Scientist: The target is a DNA-binding response regulator from Streptosporangiales, possibly just one domain of it.

Target sequence: MCCGRHAEVLTQAHDAIRVVGDSLRVQQRLLALLNAACEEIRAECSPDPLPGGRREDAGHPAARYGLTGRERRVLELVAAGLTNRKIARLLRISEKTVRNHLHAVFAKLGVRSRTEAALVAVRENLLNG

Starting minibinder: SKEEKIERLRELISMMKEVRELSKEKYEKSGNLSYVLAARGVHEGIVDEIVEIVKELLKDPSEEAYEAIMEAVEAIKEGNKEIEELEKEAQ

Folding the sequences together gives this model.
Amino acid sequence: MCCGRHAEVLTQAHDAIRVVGDSLRVQQRLLALLNAACEEIRAECSPDPLPGGRREDAGHPAARYGLTGRERRVLELVAAGLTNRKIARLLRISEKTVRNHLHAVFAKLGVRSRTEAALVAVRENLLNG
Amino acid sequence: SKEEKIERLRELISMMKEVRELSKEKYEKSGNLSYVLAARGVHEGIVDEIVEIVKELLKDPSEEAYEAIMEAVEAIKEGNKEIEELEKEAQ
């Protein structure tokens, strides 16, 4: 049903790319379109912050990776889309401490970024209800 | 490098689709609303990273870069719609 519209969009994208070259005006237009799409996403409500951290339960799936309770809590908040600043404010710790927790989480999960850490949390059922 | 950034952009597009599909599946099996929150949160985080890469690619654009950028724009729009639908189902 939507295949015809996708083909039309792709054809238009190919035509624009063939024409666009180094045009600054077109580059600014593309960036403006992407910024508008991002602003629409960010205008929606943020997830509610979760309560402060607690010690990790030995039976929890996160214990398999060696995550402490605070590290699992930080991971949950990252997966919920909170920035380090908001996480720090919620947990009443510094942004530096949040970054330190995230570095430990990355090492324990074997990932290189917060996005990958959040994906692993979903894949491995590390999130609480 | 430019090629590494394009590869990362396509990787992020794939991850954005994967997290939505996986979060929906896990929510439907468990009723755990954390997966609905994760779908939204991870999508927003991926979009932020995509925007930063696009800004860098537009400093020295190529035909392949423009193709990847257009793919990313469509993926973001599709993701917005699908996440809204998931959130309505969870209400």

Colleague: All structures and binding effects here are computed predictions, not laboratory measurements.

Scientist: The first candidate has isoleucine in place of Val19 and leucine in place of Lys26, both in the binder's first helix. What happens?

Colleague: It is predicted to bind more weakly than the start. Neither design has a reliable placement on the target, so contacts can't explain why.

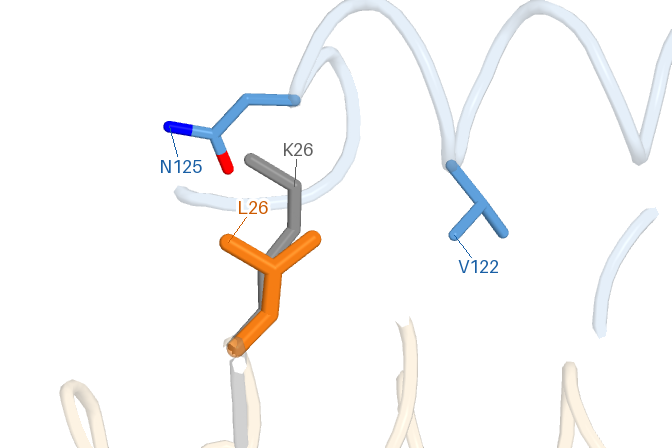
Leucine replacing binder Lys26, overlaid near target Val122 and Asn125, with old side chains gray, new ones orange and target residues blue. In every panel, a dashed line is a polar contact in that particular model; the text goes by what most predictions agree on, which may be fewer bonds.

Scientist: What about phenylalanine in place of Ser23 and methionine in place of His43?

Colleague: A predicted loss. Both make the binder greasier, but its placement stays uncertain.

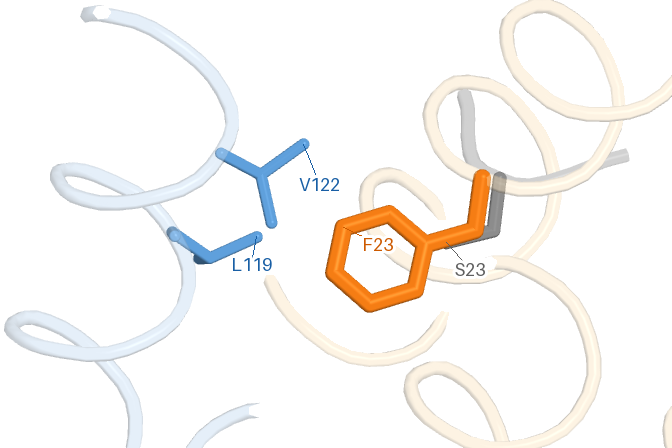
Phenylalanine replacing binder Ser23, overlaid near target Leu119 and Val122.

Scientist: And isoleucine in place of Val19, alanine in place of Ser34 and aspartate in place of Glu74?

Colleague: Predicted binding is about unchanged. These modest swaps, spread over the three helices, leave the docking unresolved, and the start remains the running best.

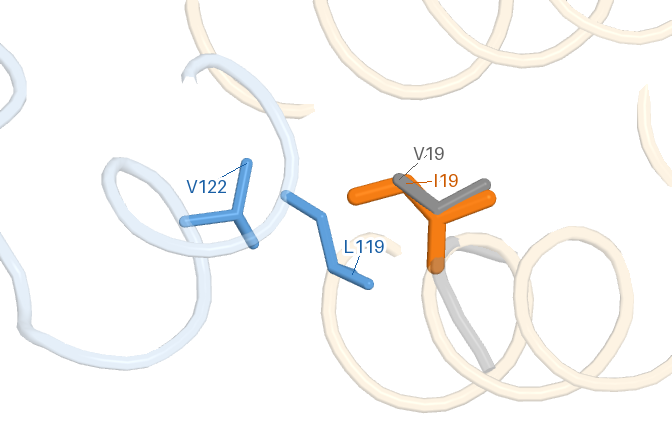
Isoleucine replacing binder Val19, overlaid near target Leu119 and Val122.

Scientist: Methionine in place of Glu18, with lysine in place of Tyr35?

Colleague: That is predicted to bind more weakly. It removes an acid and trades an aromatic ring for a positive charge, with no dependable contacts to interpret.

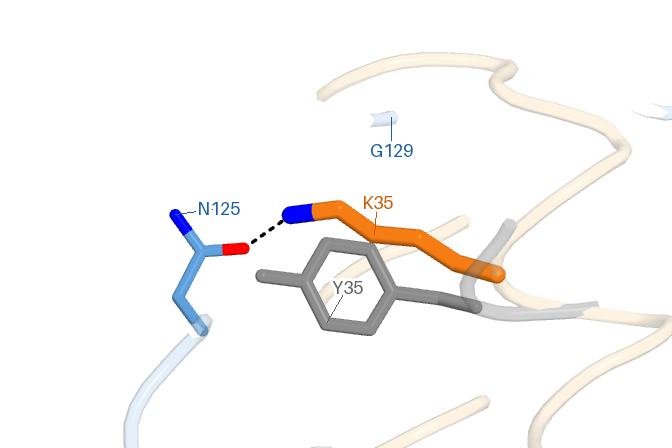
Lysine replacing binder Tyr35, overlaid near target Asn125 and Gly129.

Scientist: In the second helix, arginine in place of His43 and aspartate in place of Glu44?

Colleague: A predicted loss, and with the docking still unsettled, the cause is unclear.

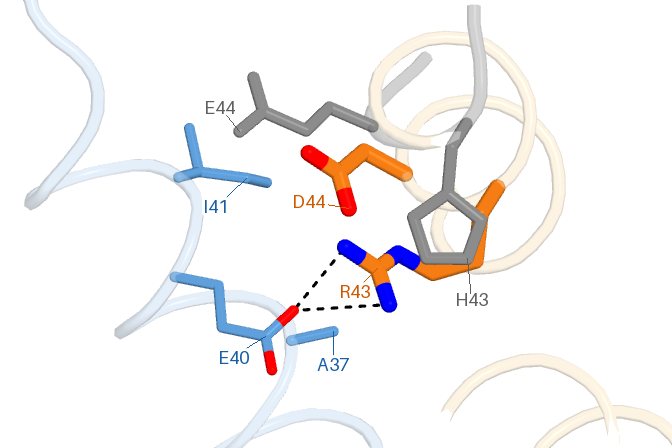
Arginine and aspartate replacing binder His43 and Glu44, with target Ala37, Glu40 and Ile41.

Scientist: How about asparagine in place of Glu44, alanine in place of Val47 and glutamate in place of Lys88?

Colleague: This is predicted to bind more tightly and becomes the running best. The binder now has a credible placement: its Asn44 rests against target Val20, Ala47 grazes the same residue, and Glu88 makes no lasting contact. Less charge and bulk may suit that hydrophobic spot, though no swap is tested alone.

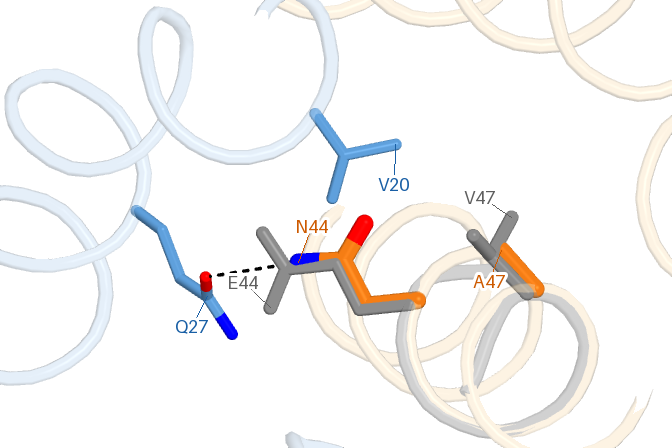
Asparagine and alanine replacing binder Glu44 and Val47, overlaid near target Val20 and Gln27.

Scientist: From there, alanine in place of Ser23 and glutamate in place of Lys26?

Colleague: Predicted binding hardly moves, so neither is kept. Binder position 23 skims target Val122 either way. Lys26 hydrogen-bonds to target Asn125 and the backbone of Val122 and Arg123, whereas glutamate only leans on Asn125. New contacts elsewhere, including binder Val42 against target Leu119, may compensate.

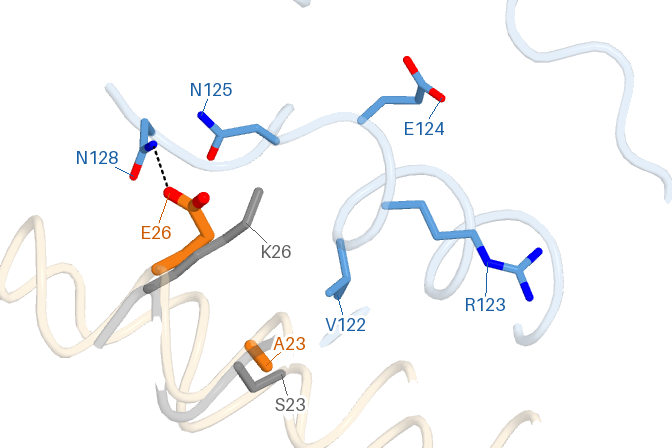
Glutamate and alanine replacing binder Lys26 and Ser23, with target Val122, Arg123 and Asn125.

Scientist: Leucine in place of Val51 and asparagine in place of Leu58?

Colleague: A predicted gain, and both carry forward. Binder Val51 touches target Ile17, and the longer leucine also reaches His14. Asn58 gives up the leucine's packing against target Val9 and Leu10, but stays against His6 and hydrogen-bonds to its backbone. Either the added reach or the polar anchor could be responsible.

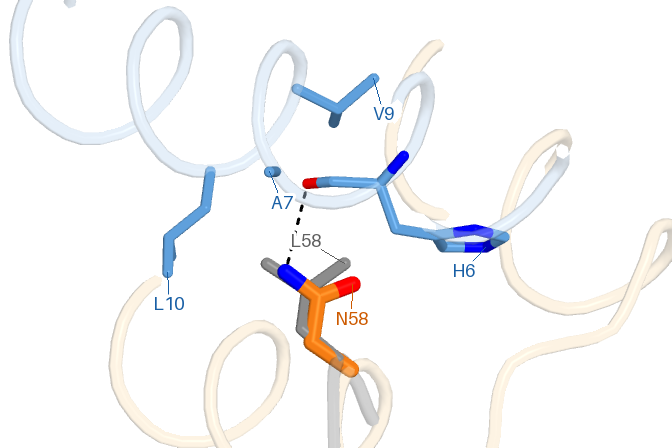
Asparagine replacing binder Leu58, with target His6, Val9 and Leu10.

Scientist: Next, glutamate in place of Val19, leucine in place of Lys55 and arginine in place of Asn80?

Colleague: A large predicted loss, with no reliable placement left. In the running best, binder Val19 lies against target Leu119, Lys55 brushes Leu10, and Asn80 hydrogen-bonds to the backbone of Ala16. A charge beside Leu119 could be costly, as could losing that bond.

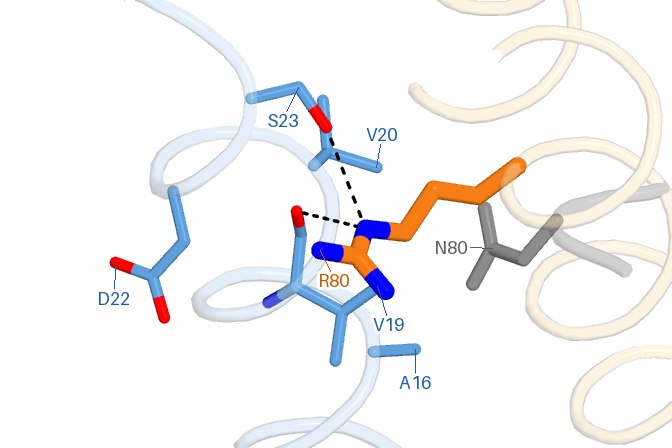
Arginine replacing binder Asn80, with target Ala16, Val20 and Asp22.

Scientist: Tryptophan in place of Ala38 and methionine in place of Val42?

Colleague: It is predicted to bind far more weakly, and the docking becomes uncertain. Binder Ala38 sits lightly by target Ala79, Val122 and Leu127, while Val42 nestles against Ala79 and Ala118. The helix probably lies too close here for this much bulk.

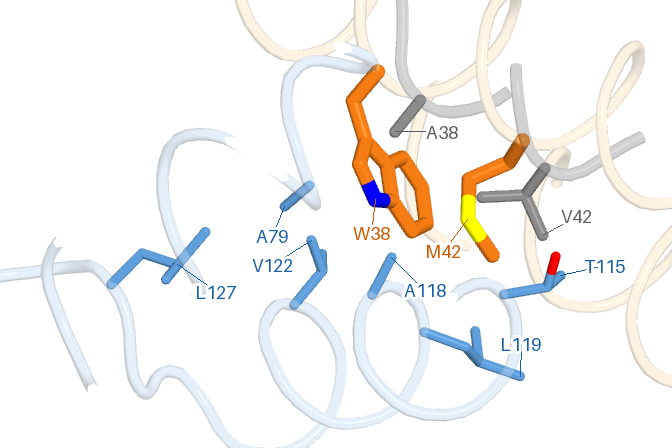
Tryptophan and methionine replacing binder Ala38 and Val42, with target Ala79, Ala118 and Val122.

Scientist: What of tyrosine in place of Leu33, phenylalanine in place of Glu49 and leucine in place of Pro61?

Colleague: The predicted loss is large, and no clear placement survives. Binder Leu33 grazes target Arg29, Glu49 hydrogen-bonds to Thr115, and Pro61, in a loop, rests on His6. Phenylalanine cannot make that bond, and removing proline may loosen the loop.

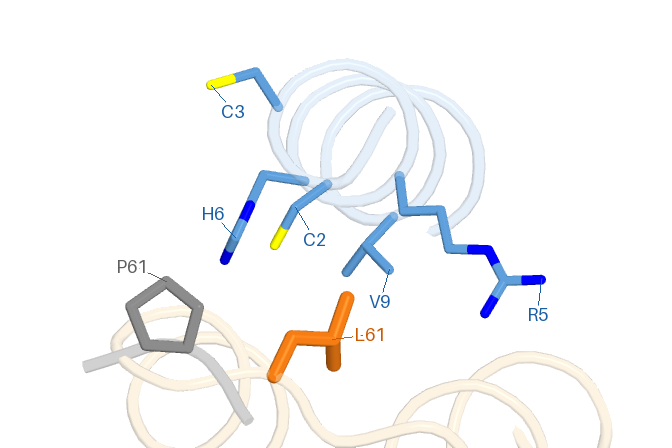
Leucine replacing binder Pro61, with target Arg5, His6 and Val9.

Scientist: Histidine in place of Arg8, asparagine in place of Ser23 and isoleucine in place of Val42?

Colleague: Much weaker predicted binding, without a dependable fit. Binder Arg8 lightly touches target Ser113 and Glu116, and histidine would offer that acid less reach and charge. Asparagine may crowd target Val122, and isoleucine Ala79 and Ala118, but their effects can't be separated.

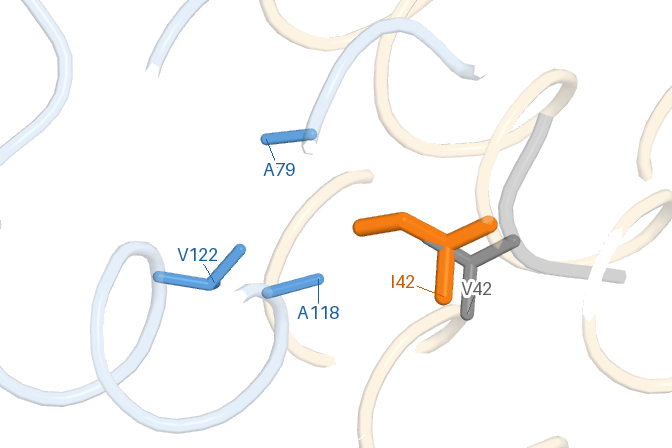
Isoleucine replacing binder Val42, with target Ala79, Ala118 and Val122.

Scientist: Glutamine in place of Arg40 and asparagine in place of Glu49?

Colleague: This is predicted to bind far more weakly and no longer docks convincingly. Binder Arg40 lies against target Val20, and Glu49 bonds to Thr115. The shorter, neutral replacements may fall short of those partners.

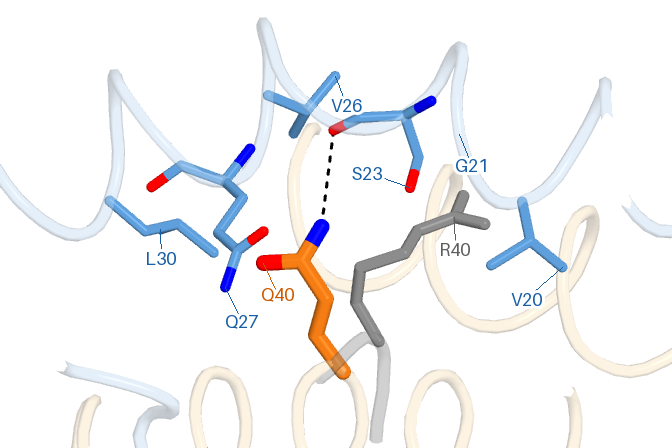
Glutamine replacing binder Arg40, with target Val20, Ser23 and Val26.

Scientist: Methionine in place of Leu37, leucine in place of Lys55 and phenylalanine in place of Ile69?

Colleague: A large predicted loss, leaving the placement unresolved. Binder Leu37 fits against target Leu30, Leu33 and Ala80, and Ile69 against Val9. Their replacements are still hydrophobic, so shape may matter. Leucine at binder position 55, near target Leu10, is also suspect, having now appeared in two large predicted losses.

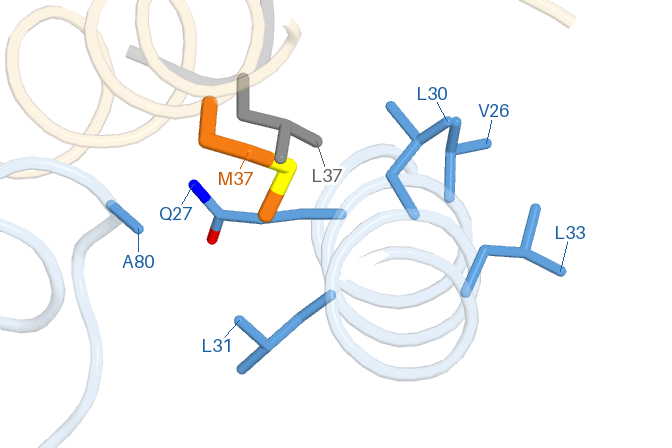
Methionine replacing binder Leu37, with target Leu30, Leu33 and Ala80.

Scientist: Glutamine in place of Arg20 and histidine in place of Val73?

Colleague: It is predicted to bind more tightly and becomes the running best. Binder position 20 has no persistent contact before or after, and His73 loses the valine's contact with target Ala13. The binder shifts, also dropping contacts with target Ile17 and Leu33. These changes don't explain the gain.

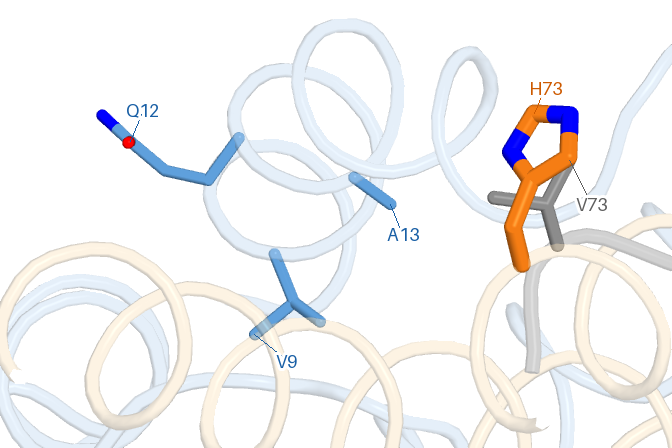
Histidine replacing binder Val73, with target Val9, Gln12 and Ala13.

Scientist: Valine in place of Ala38, tyrosine in place of Val42 and leucine in place of Ala90?

Colleague: A large predicted loss, with no trustworthy docking. In the running best, binder Ala38 and Val42 sit by target Ala79, with a backbone hydrogen bond from Val42, and Ala90's backbone bonds to target Arg25. All three swaps add bulk, which may prevent such close approaches.

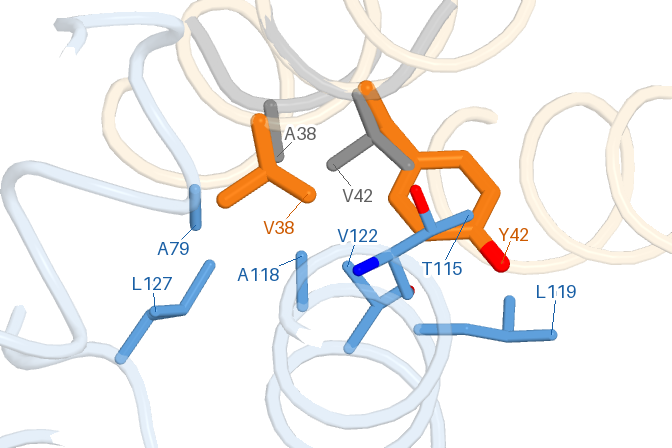
Valine and tyrosine replacing binder Ala38 and Val42, overlaid near target Ala79, Ala118 and Val122.

Scientist: Isoleucine in place of Val19, alanine in place of Gly41 and asparagine in place of Val54?

Colleague: A predicted gain, and all three are kept. Binder Ile19 retains the valine's contact with target Leu119 and adds Val122. Ala41, like the glycine, only skims the target near Ala79, but may steady the helix. Position 54 makes no lasting contact either way. The binder shifts, and its Ala38 takes over the backbone bond to target Ala79. The isoleucine's extra reach plausibly helps, though earlier candidates containing it showed no predicted gain.

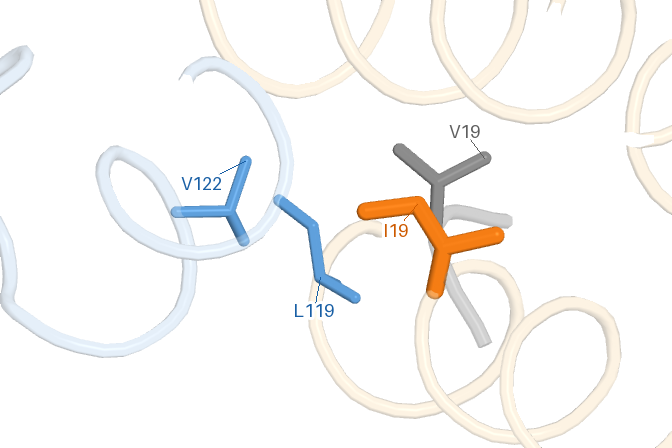
Isoleucine replacing binder Val19, with target Leu119 and Val122.

Scientist: Aspartate in place of Ser34, tryptophan in place of Tyr35 and valine in place of Leu37?

Colleague: This is predicted to bind far more weakly. Binder Asp34 turns the serine's hydrogen bond with target Arg29 into a salt bridge, but loses contact with Leu127. Trp35 still covers target Val122 and Leu127 but lacks the tyrosine's bond to Asn128, and Val37 stays against Val26 and Ala80. The binder shifts, losing bonds to the target backbone at Ala79, Arg123 and Leu127, which may outweigh the salt bridge.

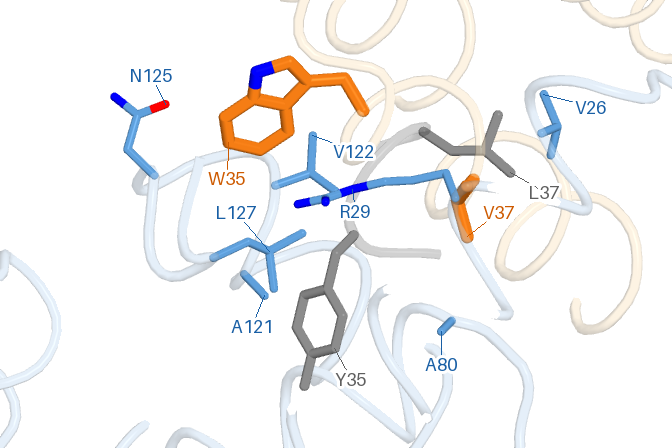
Valine and tryptophan replacing binder Leu37 and Tyr35, with target Val26, Ala80, Val122 and Leu127.

Scientist: Which design is best overall?

Colleague: The candidate that adds Ile19, Ala41 and Asn54, while keeping Gln20, Asn44, Ala47, Leu51, Asn58, His73 and Glu88. It is predicted to bind far more tightly than the start, with a confidently modelled interface.

Final sequence: SKEEKIERLRELISMMKEIQELSKEKYEKSGNLSYVLAARAVHNGIADEILEINKELNKDPSEEAYEAIMEAHEAIKEGNKEIEELEEEAQ

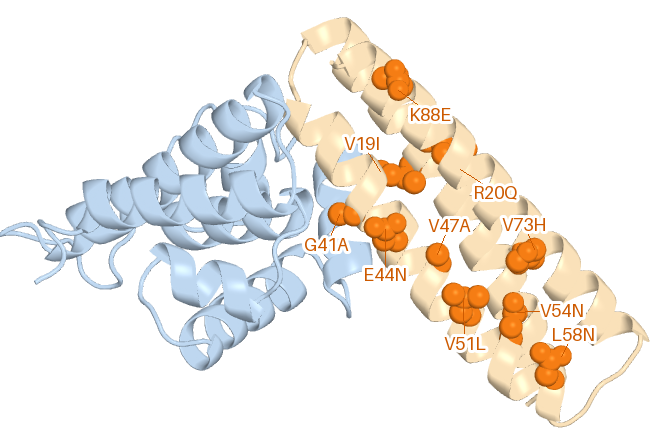
The final complex, with the target pale blue, the binder pale orange and side chains that differ from the start as orange spheres.

Scientist: What does this target want from a binder?

Colleague: The predictions favor hydrophobic side chains from the binder's first two helices: Met15, Ile19 and Val42 against target Leu119, Ile19 and Tyr35 against Val122, and Leu37 against Val26 and Ala80. They favor a compact Ala38 and Val42, with the Ala38 backbone bonding to target Ala79.

Polar groups surround this core. Binder Arg8 and Glu18 form salt bridges with target Glu116 and Arg123, respectively. Binder Asn32 and Ser34 hydrogen-bond to target Arg29, Tyr27 to Arg25, and Tyr35 to Asn128. Binder Lys26 bonds around target Asn125, but seems more negotiable.

The predictions argue against extra bulk at binder positions 38 and 42, a charge at 19, and replacing Glu49 or reshaping positions 34, 35 and 37 together. Every candidate combines swaps, so these warnings about particular positions remain inferences.